# Substitutions in a minibinder against a CRP-like cAMP-binding protein

The target is a CRP-like cAMP-binding protein from Rhodospirillaceae.

Target sequence: MRADNHATAGTPPEGTSAGPLETMLTLTPGEVLFREGDTGDRAYVVRHGRLEVSRRFGSAEVVIAVDGPGTIVGEMALIDDSPRSATVRALETTEVTVIPKEAFQFHLARTDPVTRMLLERFVTIIRSISAENVRLILGIR

Starting binder: SRIRIVVSEKRRKKIKKKLFPKALDEIEKFMDEISSSDDFDDDTKKAIKKIFYLLLSIFFNGIIFSF

Folding the sequences together gives this model.
């Protein structure tokens, strides 16, 4: 449980993921990938398993999504340096690919202004849907 | 020690049904902004809209359909 130096215990490897190498992490059930409010410097793509996404509201933790293979979590920190907007934890043994912020921003800086505009709009829409999801779960308007 | 709120599969399905109109409103708002923009020619507007729908399909499968 506590000896998994590469899954939970500390900072994921600092190496760049640019080029052919990908960094993989394996999470055990219940392991937290990151917490709401943390500073984030990477995103993750789920390759196997399931991640639970939750947000705080008052004294409650509201589960807003369960993400399986092919989904991305933590991407907003790559785009706008925002704090983590949710807590993400593994529901089962989960493997993720790490996308370092530096690798993402290297490619983003080489991307045309139209594509950057699209990404900003996606972030805005996703945030709006996430907020509505929380309101619907809690039964408030 | 926090109270955790987890909704049933049945309630998630109901919430997903209510979220879909919200997503459509945001998409339509963006499409209107692109259509009325002076920054792009018509071919570029068409390309932007096509790429946006493709990316949205990927995101909605991951966010909405995973409920």
């Amino acid at each position: 449980m506590r000896a998994d130096n590469h899954a939970t215990a500390g900072t994921p490897p600092e190496g760049t993921s640019a080029g052919p190498l990908e960094t993989m992490l394996t999470l055990t059930p219940g392991e937290v990938l990151f917490r709401e409010g943390d500073t984030g410097d990477r995103a993750y793509v789920v390759r196997h398993g399931r991640l639970e996404v939750s947000r705080r509201f008052g004294s409650a933790e509201v589960v807003i999504a369960v993400d399986g293979p092919g989904t991305i979590v933590g991407e907003m920190a790559l785009i706008d340096d925002s704090p983590r907007s949710a807590t993400v934890r593994a529901l089962e043994t989960t493997e993720v690919t790490v996308i370092p912020k530096e690798a993402f921003q290297f490619h983003l800086a080489r991307t045309d202004p139209v594509t950057r505009m699209l990404l900003e709009r996606f972030v805005t829409i996703i945030r709006s849907i996430s907020a509505e999801n929380v309101r619907l779960i809690l039964g408030i308007r | 020690s926090r109270i955790r709120i987890v909704v049933s599969e049945k309630r998630r399905k109901k919430i997903k049904k209510k979220l879909f109109p919200k997503a459509l409103d945001e998409i339509e708002k963006f499409m209107d902004e692109i259509s009325s923009s002076d920054d792009f020619d018509d071919d570029t507007k068409k390309a932007i809209k096509k790429i946006f729908y493709l990316l949205l399909s990927i995101f909605f499968n991951g966010i909405i359909f995973s409920f």

All structures and binding effects described here were computed, and none was measured.

## Valine 7 to proline, phenylalanine 30 to tyrosine

This variant ranked better than the starting binder and became the working design. In the loop after the binder's strand, Pro7 kept valine's contact with target Ile137 and added target Val63. Tyr30, in the first helix, lay against target Leu118 and Arg121 as phenylalanine had. Proline may have stiffened the loop usefully, but neither substitution was tested alone.

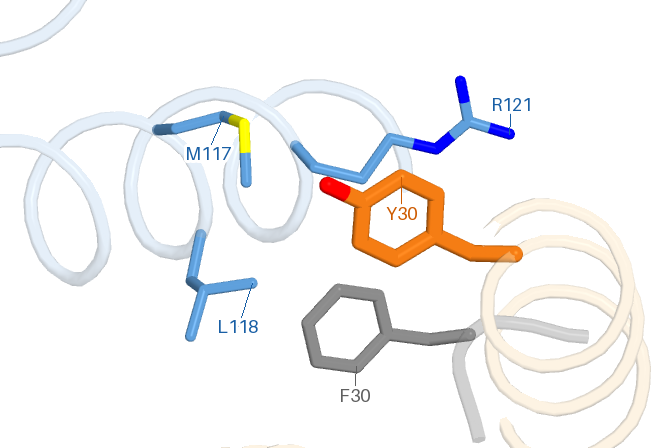
Phenylalanine 30 to tyrosine beside target Met117, Leu118 and Arg121, with the old side chain gray, the new one orange and target residues blue. The close-ups each come from a single predicted structure, whose polar contacts are dashed; only those that persist from model to model count as bonds in the text.

## Arginine 4 to proline, leucine 19 to methionine

The pair was predicted to weaken binding and was dropped. Binder Arg4 had formed salt bridges with target Glu52 and Glu61, while Leu19 had rested on target Ile129, Glu132, Asn133 and Leu136. The variant could not be placed reliably, so its contacts are unknown. Proline lacks both arginine's charge and a backbone NH, making it a plausible but unproven cause in this strand.

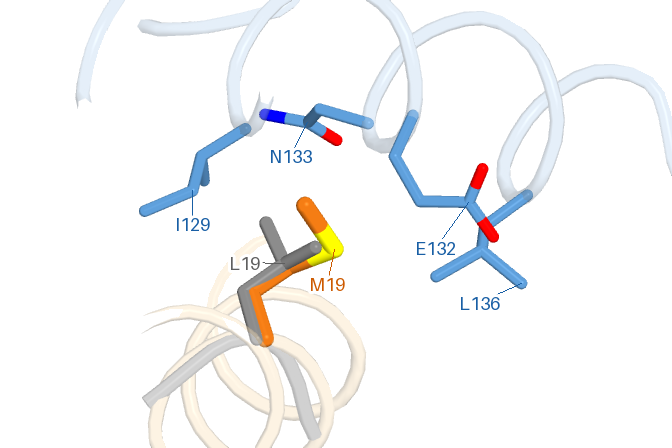
Leucine 19 to methionine, with target Ile129, Glu132, Asn133 and Leu136.

## Isoleucine 3 to asparagine, serine 66 to isoleucine

The ranking hardly moved, and the working design stayed. Asn3 preserved the binder strand's backbone hydrogen bond to target Glu61 and added hydrogen bonds to target Ser59. These may have been worth little because water competes for such polar groups. Position 66, in the binder's tail, made no persistent contact before or after.

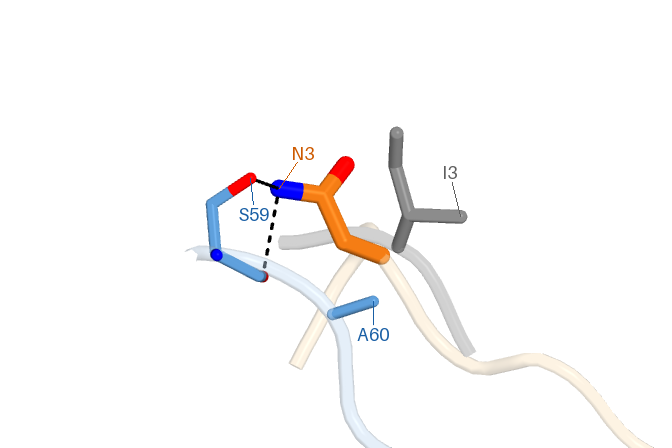
Isoleucine 3 to asparagine, near target Ser59 and Ala60.

## Glycine 62 to asparagine, phenylalanine 65 to proline

Predicted binding was essentially unchanged, and neither substitution was kept. Binder Gly62 had only grazed target Gly70 and Thr71, and Asn62, Phe65 and Pro65 had no stable contacts. At this stage, that stretch of the tail apparently had little to lose.

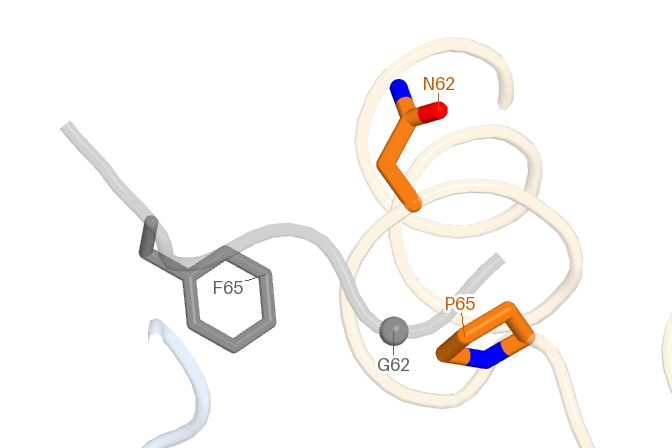
Glycine 62 to asparagine and phenylalanine 65 to proline, with the old binder overlaid on the new pose and no target residue close enough to draw.

## Isoleucine 48 to methionine, serine 66 to isoleucine

These substitutions were predicted to stabilize the complex, and both were carried forward. In the binder's second helix, Ile48 had touched target Leu118, whereas the longer Met48 also reached Val114. Binder Ile51 regained a contact with Leu118 too. Ile66 still had no steady partner and had featured in a neutral variant, so fuller coverage of this hydrophobic patch is the likelier explanation.

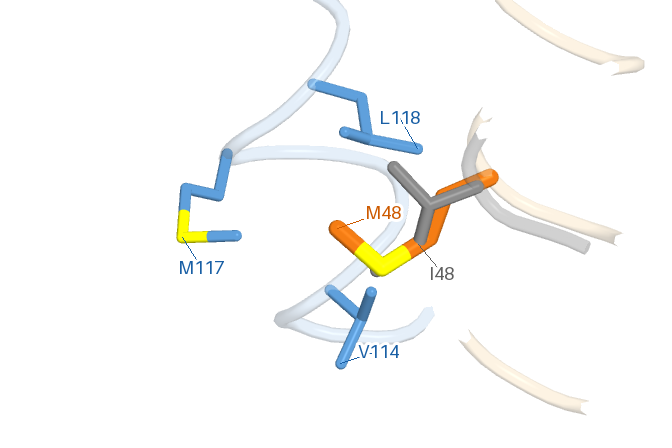
Isoleucine 48 to methionine, with target Val114, Met117 and Leu118.

## Isoleucine 5 to valine, leucine 54 to serine

This variant ranked level with the working design and was set aside. Val5 lost isoleucine's contact with target Ala60 but kept Val62, Leu138 and the backbone hydrogen bonds to Glu61 and Val63. Both side chains are beta-branched and suit a strand, which may explain the tolerance. Binder position 54 stayed clear of the target.

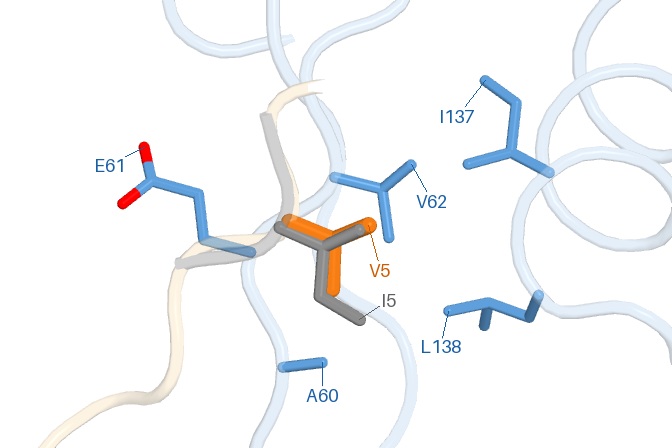
Isoleucine 5 to valine, among target Ala60, Glu61, Val62, Ile137 and Leu138.

## Leucine 54 to serine, isoleucine 63 to arginine

The resulting binder ranked better and became the working design. The contacts do not show why: Ser54 remained off the interface, and Arg63 merely brushed target Gly70 and Thr71, as isoleucine had. Replacing hydrophobic side chains that the target does not bury may have favored the binder's own fold.

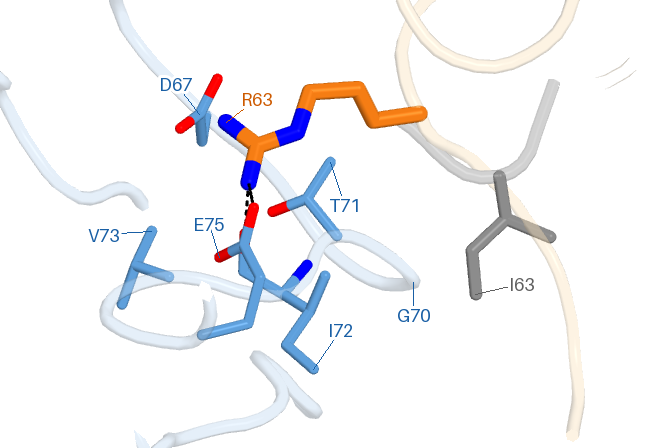
Isoleucine 63 to arginine, near target Asp67, Gly70, Thr71, Ile72, Val73 and Glu75.

## Leucine 55 to methionine, isoleucine 58 to lysine

Binding was predicted to strengthen, so both second-helix substitutions were kept. Met55 contacted target Leu119 and Phe122 just as leucine had, and position 58 had no lasting contact either way. The new contacts arose in the tail, where binder Phe65 met target Leu119, and Ile66 met target Glu75 and Phe104. Flexible methionine may have let the tail settle, though lysine could also have contributed.

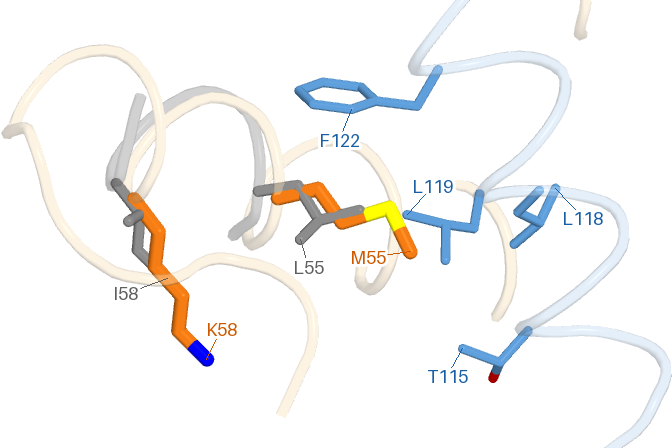
Leucine 55 to methionine and isoleucine 58 to lysine, with target Thr115, Leu118, Leu119 and Phe122.

## Isoleucine 51 to threonine, phenylalanine 65 to tyrosine

This combination ranked far worse and was discarded. Binder Thr51 retained the contact with target Leu118. Phe65 had by now settled against target Glu75, Leu119 and Phe122, but Tyr65 lost Leu119, as did neighboring binder Ile66. A hydroxyl is costly to bury without a good partner, and this one may have unseated the tail.

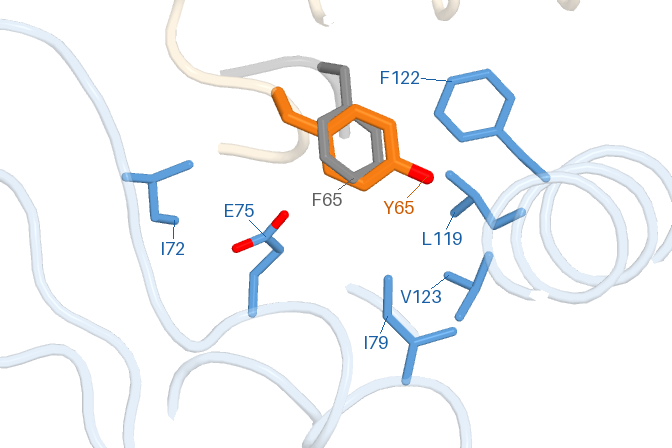
Phenylalanine 65 to tyrosine, among target Ile72, Glu75, Ile79, Leu119, Phe122 and Val123.

## Isoleucine 15 to tyrosine, glutamate 26 to methionine

No real change in binding was predicted, and the working design stood. In the binder's first helix, Tyr15 covered target Leu136 and Ile137 as isoleucine had, and Met26 added target Ser128 to the existing Ile125 contact. Binder Arg11 lost its hydrogen bond to the Leu136 backbone, so small gains and losses may have canceled.

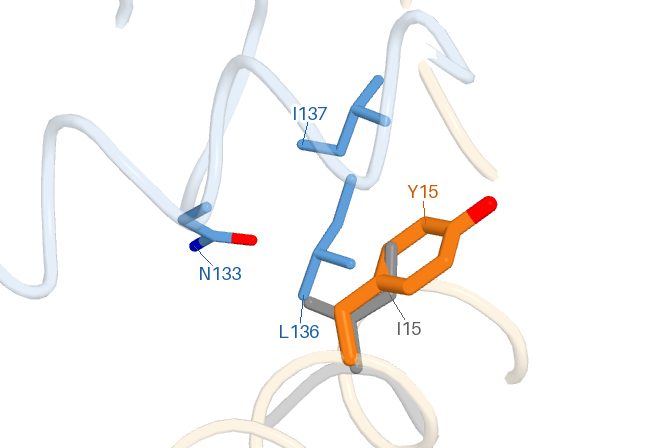
Isoleucine 15 to tyrosine, beside target Asn133, Leu136 and Ile137.

## Arginine 12 to tyrosine, isoleucine 15 to methionine

The pair was predicted to destabilize the complex greatly and was not kept. Binder Arg12 had rested on target Val66, whereas Tyr12 lay against Val63 and Ile64 and hydrogen-bonded to the Val63 backbone. Met15 kept target Leu136 and Ile137. The whole binder shifted, and although its Ile5 gained contacts, its Leu19, Ala23 and Ile64 lost target Glu132, Ile129 and Val45, respectively. Accommodating the ring may have pulled other surfaces apart.

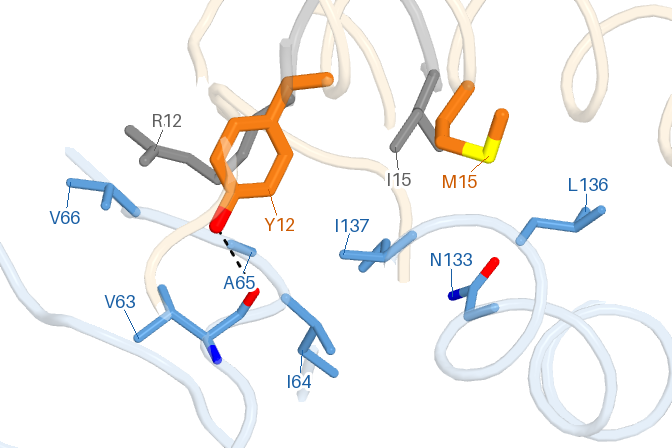
Arginine 12 to tyrosine and isoleucine 15 to methionine, with target Val63, Ile64, Ala65, Val66, Asn133, Leu136 and Ile137.

## Lysine 22 to arginine, phenylalanine 65 to valine

Weaker binding was predicted, and the variant was dropped. Binder Arg22 preserved lysine's salt bridge to target Glu132, though not its packing there. Val65 lost all of phenylalanine's contacts, and binder Ile66 came away from target Glu75. Valine was probably too short to fill the site the tail now occupied.

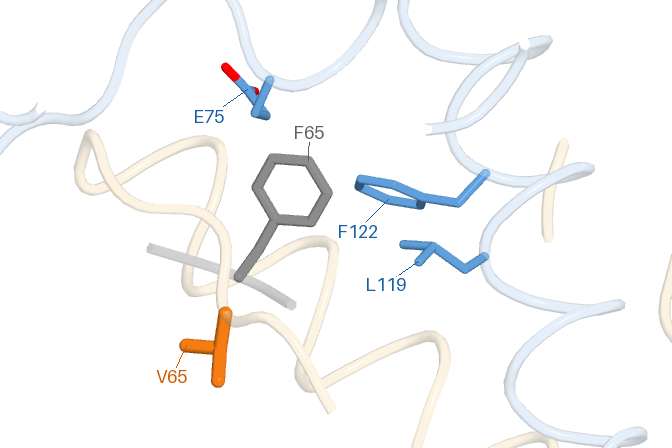
Phenylalanine 65 to valine, with target Glu75, Leu119 and Phe122.

## Glutamate 26 to lysine, phenylalanine 52 to leucine

This variant ranked better and took over as the working design. Binder Lys26 stretched along target Ile125, Ser128 and Ile129, where glutamate had touched only Ile125. Leu52 kept target Leu118 and Phe122 but gave up Arg121. Lysine's long aliphatic stem suits a hydrophobic edge, and leucine may fit more easily between the helices, but their contributions were not separated.

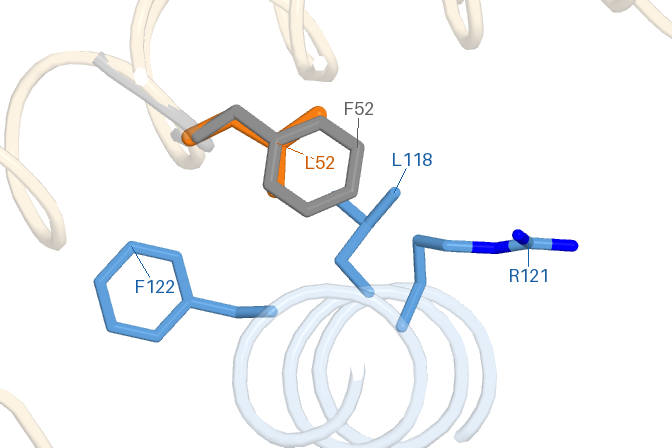
Phenylalanine 52 to leucine, against target Leu118, Arg121 and Phe122.

## Leucine 52 to phenylalanine, methionine 55 to isoleucine

A large loss of binding was predicted, so Leu52 and Met55 stayed. Phe52 recovered target Arg121, and Ile55 still touched target Leu119 and Phe122, while distant binder Arg2 lost target Arg56 and Ser59. These contacts hardly account for the drop. Phe52 had been tolerated earlier, which suggests that rigid, beta-branched isoleucine fitted poorly, at least alongside that ring.

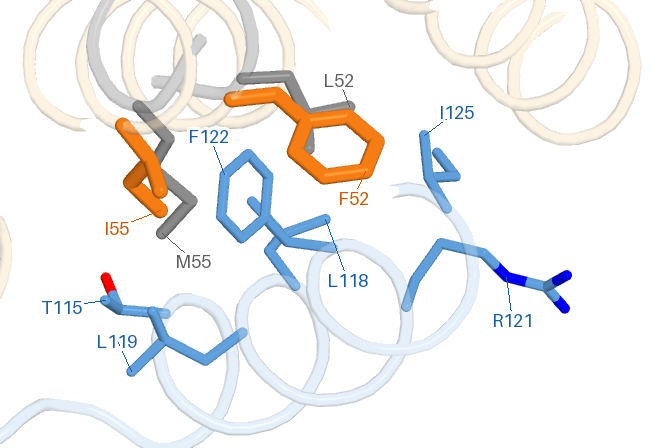
Leucine 52 to phenylalanine and methionine 55 to isoleucine, with target Thr115, Leu118, Leu119, Arg121, Phe122 and Ile125.

## Phenylalanine 59 to asparagine, isoleucine 64 to phenylalanine

These substitutions ranked worse and were rejected. Binder Phe59 had spanned target Phe122 and Ile126, but the small, polar Asn59 reached only Phe122. In the tail, Ile64 had sat on target Val45 and Ile72, whereas Phe64 just skimmed Ile72. Binder Ile66 also lost target Ile79 and Phe104. Either substitution could have caused the decline by reducing hydrophobic burial.

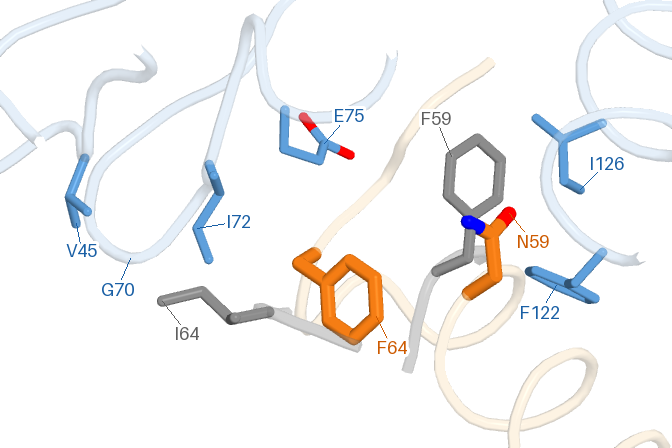
Phenylalanine 59 to asparagine and isoleucine 64 to phenylalanine, with target Val45, Gly70, Ile72, Glu75, Phe122 and Ile126.

## Valine 6 to methionine, leucine 52 to valine

The complex was predicted to be less stable, and the working design was retained. Binder Met6 touched target Val63 as valine had, but Val52 held only target Leu118 and lost Phe122. New contacts from binder Ile27 and Tyr30 did not rescue the variant. Valine, shorter than leucine and less suited to a helix, may have left this central position underfilled.

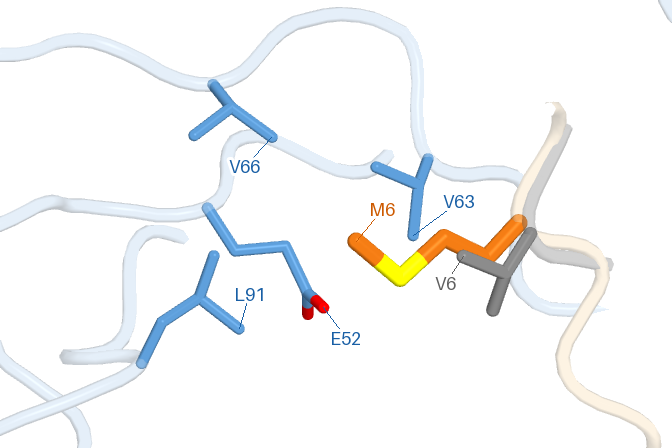
Valine 6 to methionine, near target Glu52, Val63, Val66 and Leu91.

## Lysine 29 to glutamate, isoleucine 64 to glutamine

The variant ranked about the same and was not adopted. Binder position 29 made no steady contact with either charge. Gln64 lay on target Val45 and Ile72 as isoleucine had, suggesting that this site accepts a polar side chain of moderate size.

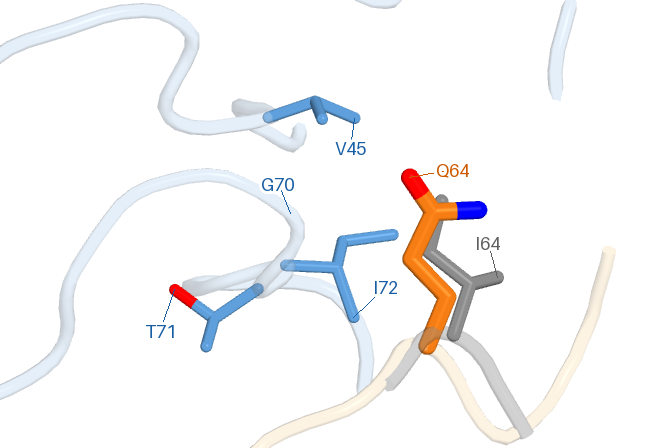
Isoleucine 64 to glutamine, with target Val45, Gly70, Thr71 and Ile72.

## Isoleucine 51 to threonine, isoleucine 64 to glutamine

Predicted binding held steady, and neither substitution was carried forward. Binder Thr51 again kept target Leu118. Gln64 kept target Ile72 but traded Val45 for a backbone hydrogen bond with Gly70, and binder Gly62 gained a hydrogen bond to target Thr71. Threonine's tolerance here points to Tyr65 as the likelier cause of the earlier large drop, although the background had since changed.

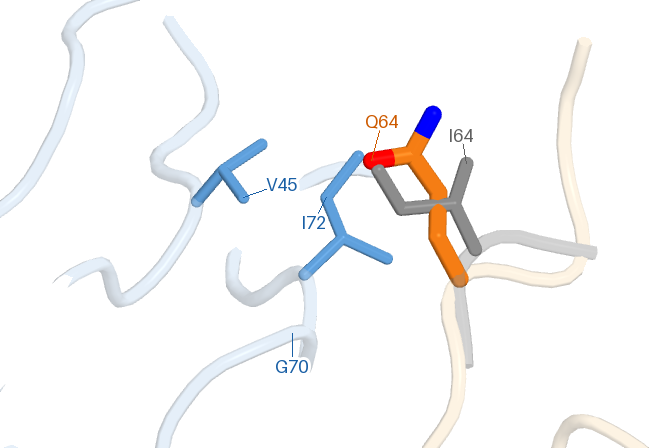
Isoleucine 64 to glutamine, beside target Val45, Gly70 and Ile72.

## Valine 6 to alanine, arginine 12 to lysine

The ranking was effectively unchanged, leaving the working design in place. Binder Ala6 still reached target Val63, while Lys12 replaced arginine's packing on target Val66 with glancing contacts to Val63, Ile64 and Val66. A few contacts elsewhere slipped too. Both positions appear to tolerate a smaller side chain of similar character.

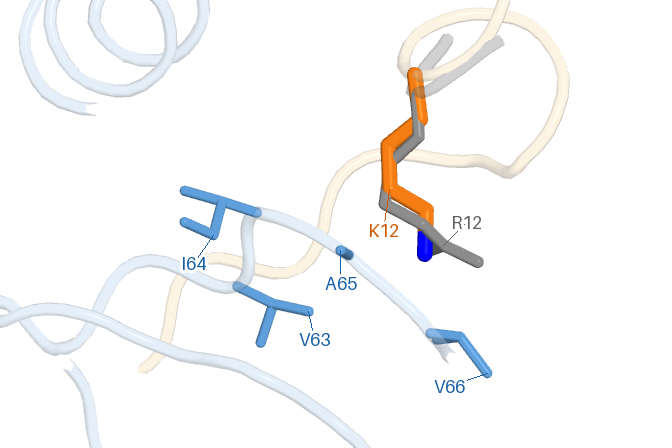
Valine 6 to alanine and arginine 12 to lysine, in a view of position 12 with target Val63, Ile64, Ala65 and Val66.

## The best design and what the target wants

The best design emerged from the variant with glutamate 26 to lysine and phenylalanine 52 to leucine. It also carried Pro7, Tyr30, Met48, Ser54, Met55, Lys58, Arg63 and Ile66. It ranked far better than the starting binder, and its interface was predicted with confidence.

Final binder: SRIRIVPSEKRRKKIKKKLFPKALDKIEKYMDEISSSDDFDDDTKKAMKKILYSMLSKFFNGRIFIF

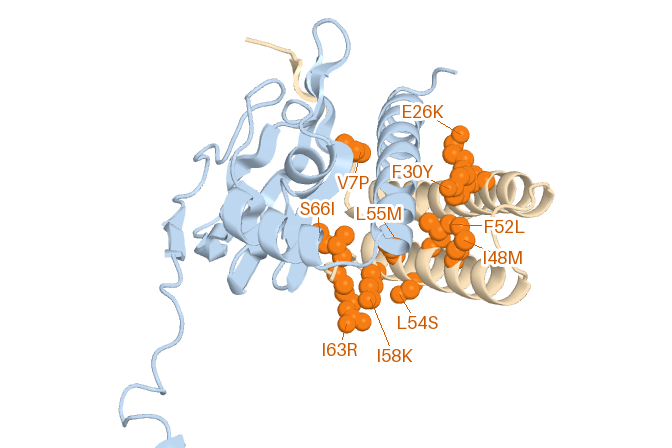
The final complex, with the target pale blue, the binder pale orange and side chains that differ from the start shown as orange spheres.

The predictions favor close hydrophobic coverage of the target's helical surface from Val114 to Ile137. In the binder's second helix, that means methionine at 48 and 55, leucine at 52 and 56, and phenylalanine at 59, together covering target Val114, Leu118, Leu119, Phe122 and Ile126. The first helix continues the coverage with Ile15, Leu19 and the stem of Lys26, while a positive residue at 22 pairs with target Glu132.

At one end, the models favor a binder strand whose residues 3 and 5 pair with the backbone of target Ser59 to Val63, with Arg4 facing target Glu52 and Glu61. At the other, they favor a hydrophobic tail, with Phe65 against target Leu119 and Phe122, and Ile66 and Phe67 around target Phe104. Binder positions 54, 58 and 63, largely off the interface, can be polar.

The substitutions to be wary of are proline at 4, tyrosine at 12, valine at 52, isoleucine at 55, asparagine at 59, phenylalanine at 64, and tyrosine or valine at 65 once the tail is seated. Each was tested alongside another substitution, so these cautions are inferences. Overall, the predictions favor side chains that fit the hydrophobic surface without displacing the rest of the binder.